# Tuning a minibinder against a Sulfurimonas N-acetyltransferase

The target is UDP-4-amino-4,6-dideoxy-N-acetyl-beta-L-altrosamine N-acetyltransferase from an unclassified Sulfurimonas.

Target sequence: MTNIKLLNFTELSYELTLMVLSWRNHEKVRKYMLSQDEISLKNHLDFIEYLKTTKEKLYFLVEQNDDFIGVIDFYNFKNSSCEFGLYANPEIKLAGIGKILIESSIEYAFDILKLSSLKLEVFADNEKALGLYKSFNFKEYAQKKIDEKTLILMELNNKEKRNEDS

Starting binder: MSTEELLALFALKTDNGEEYSPILRRYLRGLSREDVRRIRRRVRRRAAAIIREAEEENGDDPDEIAYEAFKRIHKLIRRTIAEFRRR

In silico complex, binder last:
Amino acid sequence: MTNIKLLNFTELSYELTLMVLSWRNHEKVRKYMLSQDEISLKNHLDFIEYLKTTKEKLYFLVEQNDDFIGVIDFYNFKNSSCEFGLYANPEIKLAGIGKILIESSIEYAFDILKLSSLKLEVFADNEKALGLYKSFNFKEYAQKKIDEKTLILMELNNKEKRNEDS
Amino acid sequence: MSTEELLALFALKTDNGEEYSPILRRYLRGLSREDVRRIRRRVRRRAAAIIREAEEENGDDPDEIAYEAFKRIHKLIRRTIAEFRRR
Repeated sequence: MTNIKLLNFTELSYELTLMVLSWRNHEKVRKYMLSQDEISLKNHLDFIEYLKTTKEKLYFLVEQNDDFIGVIDFYNFKNSSCEFGLYANPEIKLAGIGKILIESSIEYAFDILKLSSLKLEVFADNEKALGLYKSFNFKEYAQKKIDEKTLILMELNNKEKRNEDS
Repeated sequence: MSTEELLALFALKTDNGEEYSPILRRYLRGLSREDVRRIRRRVRRRAAAIIREAEEENGDDPDEIAYEAFKRIHKLIRRTIAEFRRR
């Protein structure tokens, strides 16, 4: 059995706070973010202070078997659904990190938060992530154009919760 | 946070029962206390220079100095451990 722990950003030590910022700013991670600019440590710390007072966002460092493997986050909560994002630790070579992060996101959203659906946005040219989301049965429901890039919007419904909130 | 506090946070500081940084646990797995001590000495010799370089590059911005030093020192730690394991 895999031992997965979720460590809330609001409870991270200073060292772990710097670590997740270094991942977010890593070229391999940054290129697939809506904002590709580097985030300053000041802005990162301000964001964590904001997380301490909001109910609108949840950010977790993910630990698997004493390895820090990535970040998952949840936002835009409404109608028994939310959106999520993730990024993998770019400094380690472990197979299947993306799969584990997606699984952890689905489990938290459906089993802990008891949501009816989980949504995401992914650039169409991020073919690895798009293929991985499809393998978890996420279905495209819309697209957006941002500048000259296409952003694909996908949704996974919780099969144990057939919610008729309409 | 001071330069010395930053070194304590990022250094392999515990031969005396203190816990290692959780970031370093995976990198230190299987190494003896003596190996860790040798790695710590090598890293520490370079760490002070790295902090001075970060200070020169970032002026009086303590957050940017800490962040830049963190990135370089952890890269140094990982590289040093990898070199040691190849022997």

All structures and binding effects here are computed, and only experiments could confirm them.

## The binder's helical face

Problem: What happens when the binder takes Leu9Asp+Phe70Leu, in helices 1 and 4?

Solution: Predicted affinity is much lower, so the starting design remains the incumbent, the best so far. Originally, binder Leu9 rests against target Tyr14, and binder Phe70 against target Leu18 and Met19. The mutant cannot be placed reliably on the target. Adding charge at one nonpolar contact while shrinking another could explain this, but the effects cannot be separated.

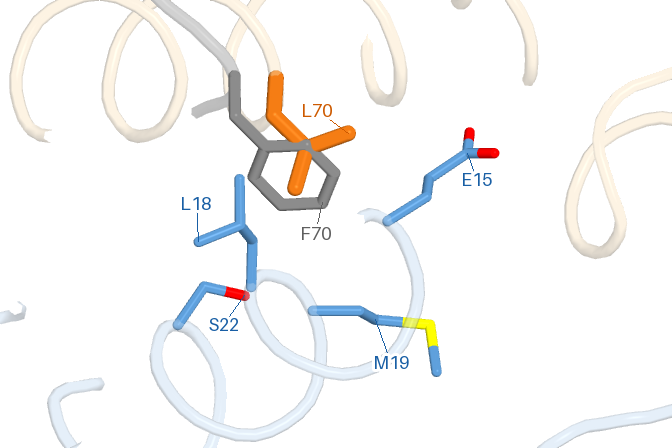
Phe70Leu beside target Glu15, Leu18, Met19 and Ser22, with the old side chain gray, the new one orange and target residues blue. Here and below, any dashes link polar atoms that lie close in one sampled model; a bond that most other predictions lack is treated as absent in the text.

Problem: How does Ile23Lys, in binder helix 2, affect binding?

Solution: This mutant is predicted to bind far more weakly. Binder Ile23 nestles against target Glu15, Leu16 and Met19, whereas lysine yields no dependable binding arrangement. Despite the nearby glutamate, the site probably needs a hydrophobic side chain, since burying a charge beside leucine and methionine is costly.

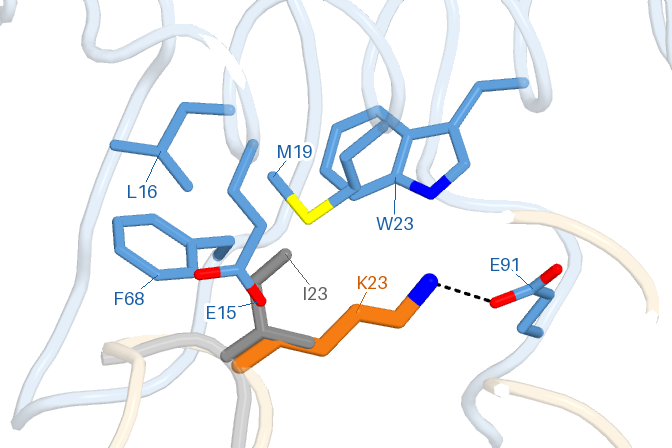
Ile23Lys with target Glu15, Leu16, Met19 and neighbors.

Problem: What does Tyr67Leu do in binder helix 4?

Solution: It is expected to reduce affinity. Binder Tyr67 lies against target Leu21, Ser22 and Leu41, and hydrogen-bonds to target Asn25 and the backbone of Leu21 and Ser22. Leucine keeps only the Leu21 contact. Tyrosine seems to do two jobs here, covering surface with its ring and reaching polar partners with its hydroxyl.

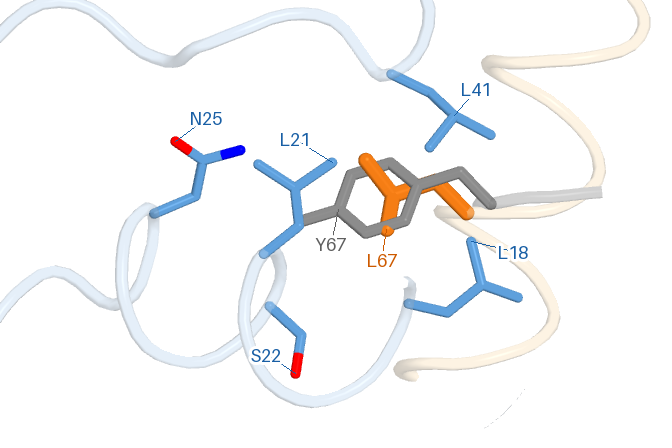
Tyr67Leu among target Leu18, Leu21, Ser22, Asn25 and Leu41.

Problem: How does the binder fare with Phe10Leu+Phe70Leu, in helices 1 and 4?

Solution: Predicted affinity is lower. Binder Phe10 sits against target Glu15, which leucine only grazes. Binder Leu70 holds on to target Leu18 but misses Met19. Both smaller side chains cover less of the target helix, so either could contribute.

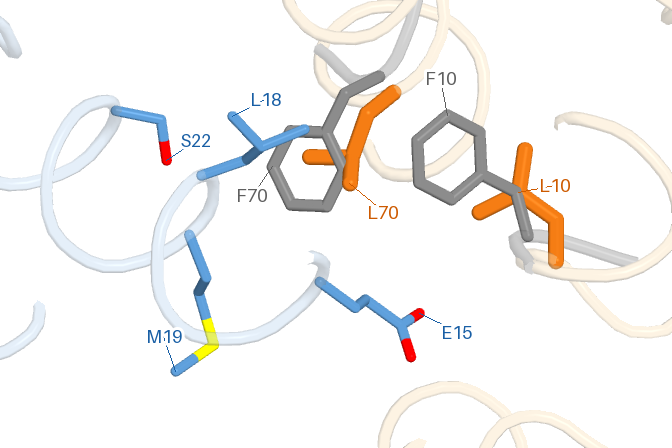
Phe10Leu+Phe70Leu near target Glu15, Leu18, Met19 and Ser22.

Problem: What about Arg29Met+Phe70Ile, in a binder loop and helix 4?

Solution: The pair is expected to reduce affinity sharply. Binder Arg29 only skims target Asn65, Asp66 and Asp67, and methionine skims just Asp66. Binder Ile70 reaches target Leu18 but not Met19. Binder Arg26 and Arg78 gain contacts, apparently too little to offset losing the ring, the positive charge near the aspartates, or both.

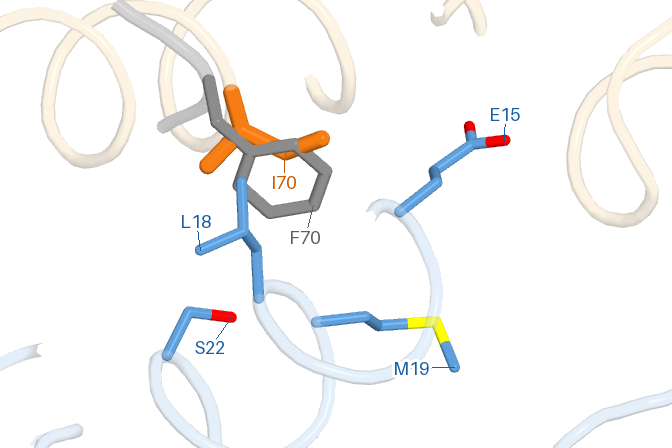
Phe70Ile beside target Glu15, Leu18, Met19 and Ser22.

## The Ser21 loop and helix 4

Problem: What follows from Ser21Ala+Tyr27His, in binder helix 2 and the loop before it?

Solution: The mutant is predicted to bind more weakly. Binder Ser21 hydrogen-bonds to target Glu15, which alanine's methyl group cannot do. Binder Tyr27 brushes target Glu91 and Ile92, while histidine makes no lasting contact. The missing hydrogen bond is a plausible cause, though it is not tested alone.

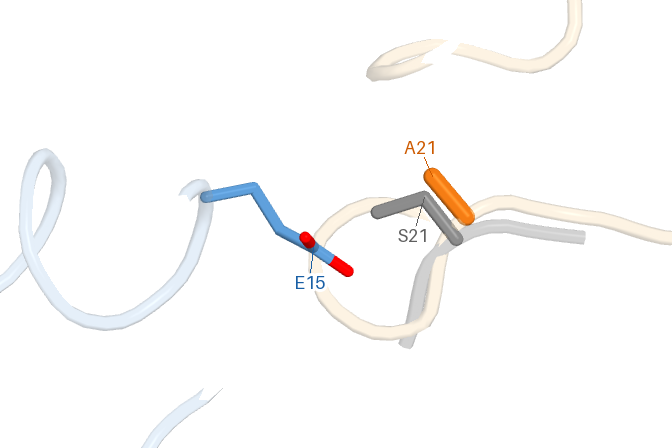
Ser21Ala next to target Glu15.

Problem: How does Ser21Thr+Tyr67Leu compare with the incumbent?

Solution: Its predicted affinity is lower. Binder Thr21 preserves the hydrogen bond to target Glu15 and adds packing. Binder Leu67 meets target Leu18, Leu21 and Leu41 but makes none of tyrosine's hydrogen bonds. Meanwhile, binder Arg26 moves its salt bridge from target Asp67 to Glu63. Tyr67Leu is unfavorable by itself, so threonine may well be tolerated.

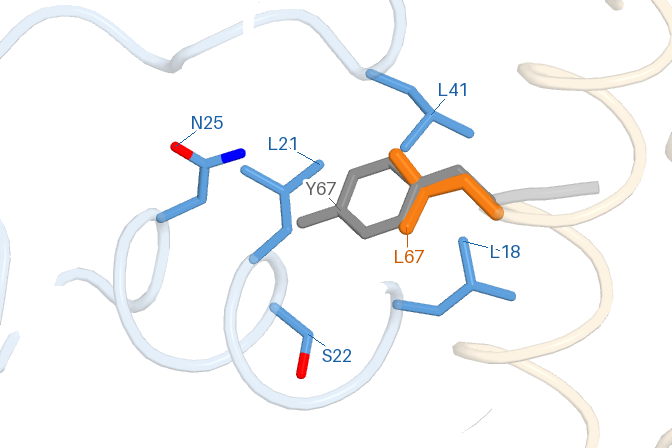
Tyr67Leu with target Leu18, Leu21, Ser22, Asn25 and Leu41.

Problem: What is the effect of Ser21Asn+Asp63Val, in the same loop and helix 4?

Solution: Predicted affinity is far lower. In the incumbent, binder Ser21 bonds to target Glu15 and binder Asp63 leans on target Leu41. The mutant's placement is too uncertain to read contacts from. Asparagine may be too long for serine's role, or branched valine may suit the helix poorly.

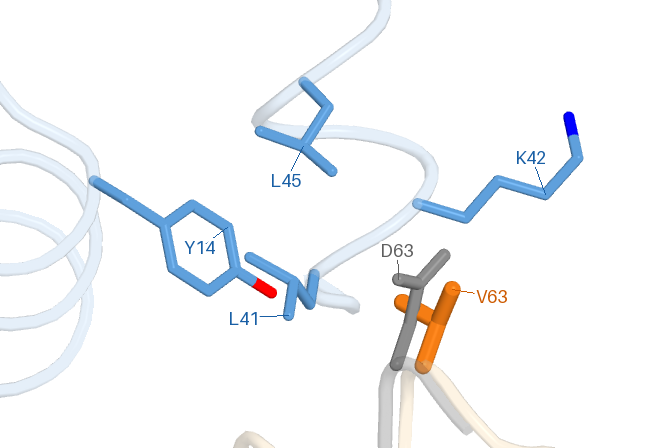
Asp63Val near target Tyr14, Leu41, Lys42 and Leu45.

Problem: Where does Arg29Gln+Phe70Asn leave the binder?

Solution: It is predicted to bind much more weakly. Binder Gln29 loses arginine's faint touch on target residues 65 to 67. Binder Asn70 still meets target Leu18 but loses Met19, and a small polar amide is probably a poor cover for this greasy patch. Either change could share the cost.

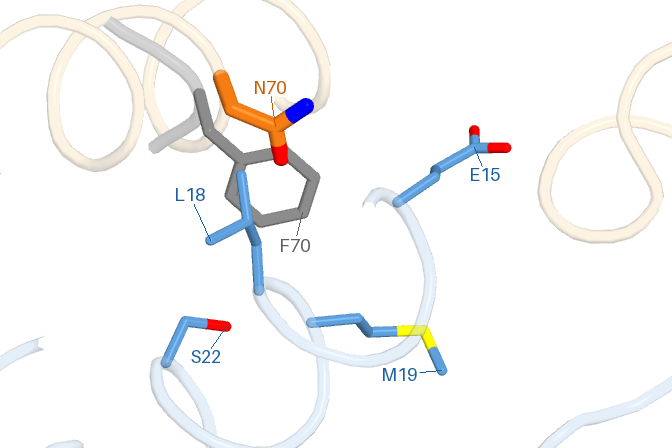
Phe70Asn beside target Glu15, Leu18, Met19 and Ser22.

Problem: What happens with Tyr67Val+Phe70Trp, both in binder helix 4?

Solution: Together they are expected to reduce affinity, and the starting design is still the incumbent. Binder Trp70 keeps target Leu18 and Met19 and adds Ser22. Binder Val67, however, retains only target Leu41 and loses every hydrogen bond. Losing tyrosine could account for the result, which leaves tryptophan's own effect unknown.

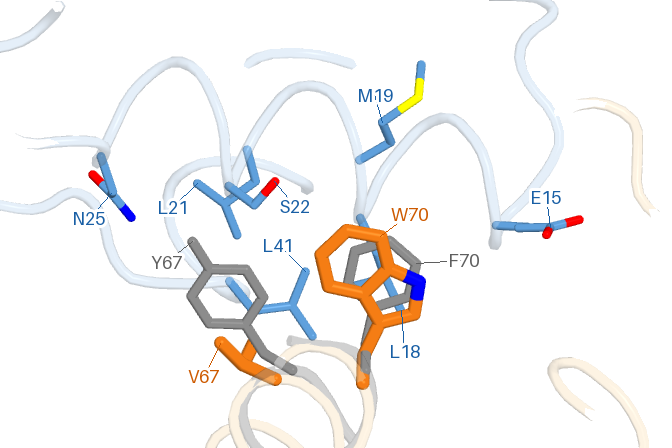
Tyr67Val+Phe70Trp facing target Leu18, Met19, Leu21, Ser22, Asn25 and Leu41.

## The rim of the interface

Problem: What does Ala8Glu do in binder helix 1?

Solution: Predicted affinity is higher, and this mutant becomes the incumbent. Neither alanine nor glutamate keeps any contact with the target, although binder Phe70 now also reaches target Glu15. A small shift in the binder's seating is possible, but the contacts do not reveal how the change acts.

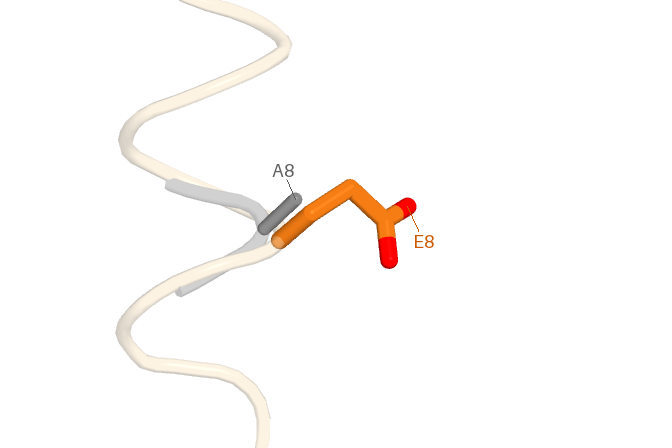
Ala8Glu, with no target residue close enough to draw.

Problem: How does adding Ala11Gly+Ile65Val, in a binder loop and helix 4, play out?

Solution: The mutant is predicted to bind more tightly, and both changes carry forward. Neither position holds the target before or after. Elsewhere, binder Pro22 gains target Leu16, while binder Arg26 leaves target Asp67 for a salt bridge with Glu63 and a hydrogen bond to the Asp66 backbone. The effect is presumably indirect and cannot be assigned to either change.

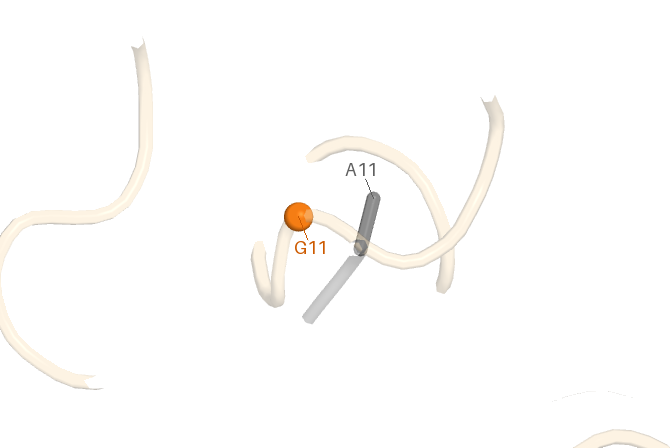
Ala11Gly, with no target residue within drawing range.

Problem: What comes of Tyr27Arg+Glu55Met, in binder helices 2 and 3?

Solution: The pair is expected to enhance affinity and joins the incumbent. Binder Tyr27 has no steady partner at this stage, whereas arginine forms a salt bridge with target Glu91. Binder position 55 stays out of contact with either residue. The new charge pair is the likelier explanation, though methionine may contribute.

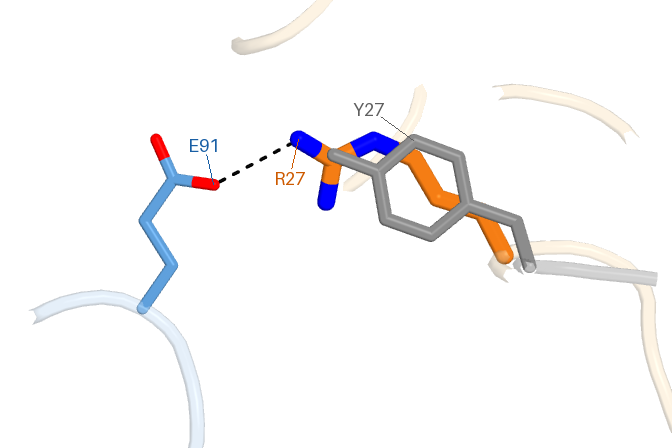
Tyr27Arg next to target Glu91.

Problem: What if the binder then takes Arg27Asn alone?

Solution: Predicted affinity is lower, so arginine stays. Short, neutral asparagine loses the salt bridge to target Glu91, and binder Arg26 and Arg29 each lose a bond to target Asp66. This single change suggests that a long, positive side chain at 27 matters, perhaps also by steadying its neighbors.

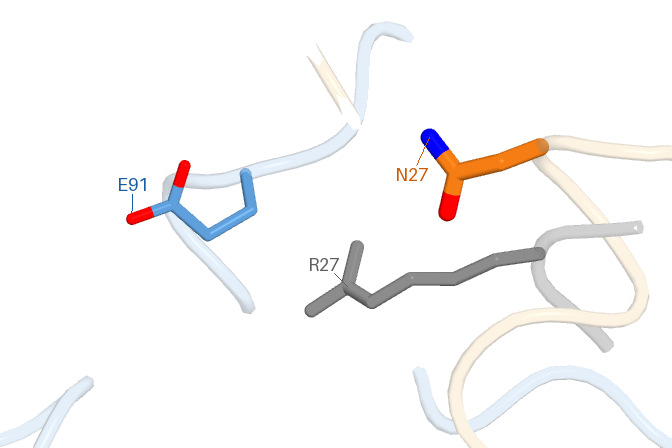
Arg27Asn next to target Glu91.

## Around target Glu15 and the acidic patch

Problem: How does the incumbent respond to Ser21Gly+Lys71Ser, in the loop and helix 4?

Solution: Predicted affinity is much lower. Binder Gly21 has no hydroxyl to offer target Glu15, and binder Ser71 loses lysine's light touch on target Ser22. Binder Leu9 and Phe10 also slip off Glu15, though Phe10 gains target Leu18. Glycine may loosen the loop as well as removing a bond, but its share is not isolated.

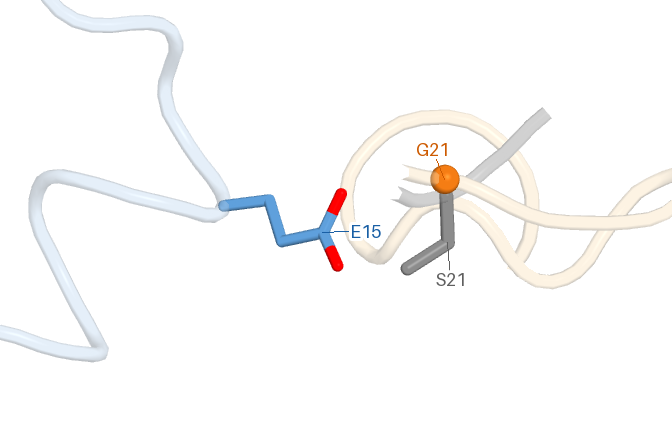
Ser21Gly beside target Glu15.

Problem: What does Phe10Tyr+Phe70Leu do to binding?

Solution: This mutant is predicted to bind far more weakly. Binder Tyr10 preserves the contact with target Glu15, while binder Leu70 keeps Glu15 and Leu18 but again misses Met19. Binder Glu64 and Lys71 gain packing, but Leu9 leaves target Glu15, and Arg25 and Arg26 lose salt bridges to target Asp66. The recurring gap at Met19 points to position 70, without clearing tyrosine.

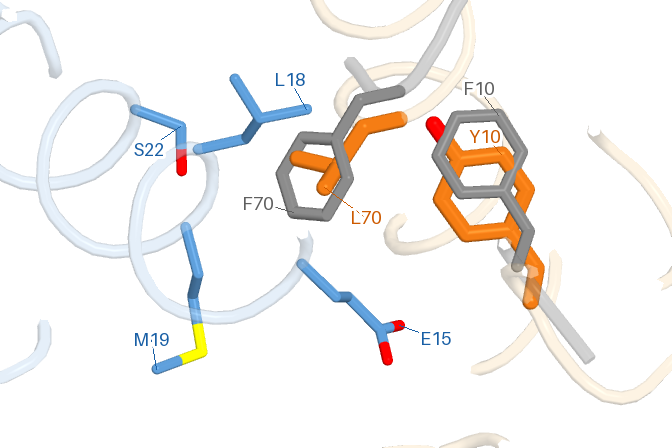
Phe10Tyr+Phe70Leu near target Glu15, Leu18, Met19 and Ser22.

Problem: What is the result of Arg26Asn+Arg78Ile, in binder helices 2 and 4?

Solution: It is expected to reduce affinity greatly, and the incumbent stands. Binder Arg26 forms salt bridges with target Glu63 and Asp66 and lies against Phe68. Asparagine hydrogen-bonds to target Asp67 and the Asp66 backbone but cannot pair charges. Binder Ile78 gives up arginine's salt bridge to target Glu91, and binder Arg27 loses its own. Neutral residues appear to be a poor match for this acidic surface.

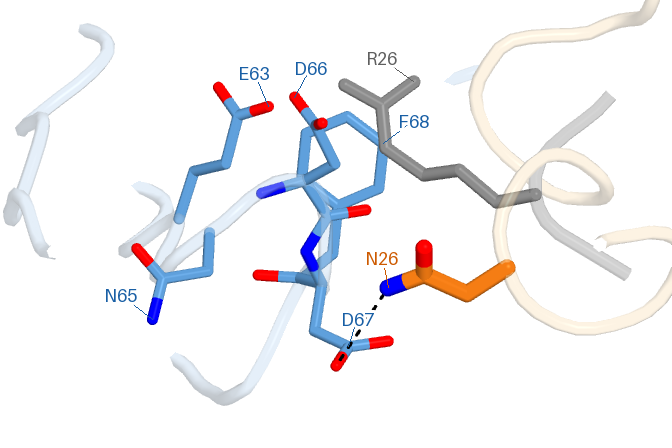
Arg26Asn among target Glu63, Asn65, Asp66, Asp67 and Phe68.

## What this target wants

The best design carries Ala8Glu+Ala11Gly+Tyr27Arg+Glu55Met+Ile65Val. It is predicted to bind far more tightly than the start, with a confidently modelled interface.

Final binder: MSTEELLELFGLKTDNGEEYSPILRRRLRGLSREDVRRIRRRVRRRAAAIIREAMEENGDDPDEVAYEAFKRIHKLIRRTIAEFRRR

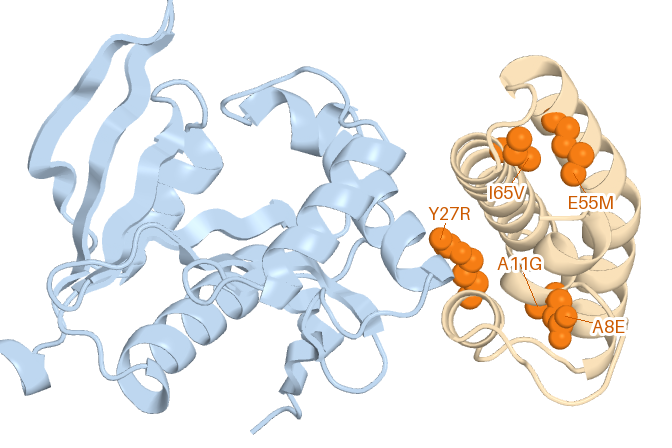
The final complex, with the target pale blue, the binder pale orange and side chains that differ from the start as orange spheres.

Along the target helix running from Tyr14 to Asn25, the predictions favor hydrophobic coverage with well-placed hydroxyls. Binder Ile23 suits target Leu16 and Met19, and binder Tyr67 combines broad packing with a hydrogen bond to target Asn25. Single changes support both. Paired changes suggest keeping an aromatic ring at binder position 70 to span target Leu18 and Met19, a small hydroxyl side chain at 21 for target Glu15, and Leu9 and Phe10 alongside.

At the acidic patch, the predictions favor long, positive side chains. Binder Arg25, Arg26 and Arg29 engage the target's Glu63, Asp66 and Asp67 cluster, while binder Arg27 and Arg78 pair with target Glu91. Changes outside the contact surface, such as Ala8Glu, can also raise predicted affinity, for less obvious reasons.

The models argue against putting lysine at binder position 23, shrinking the rings at 67 and 70, removing the hydroxyl at 21, or neutralizing the arginines that face the target's acids.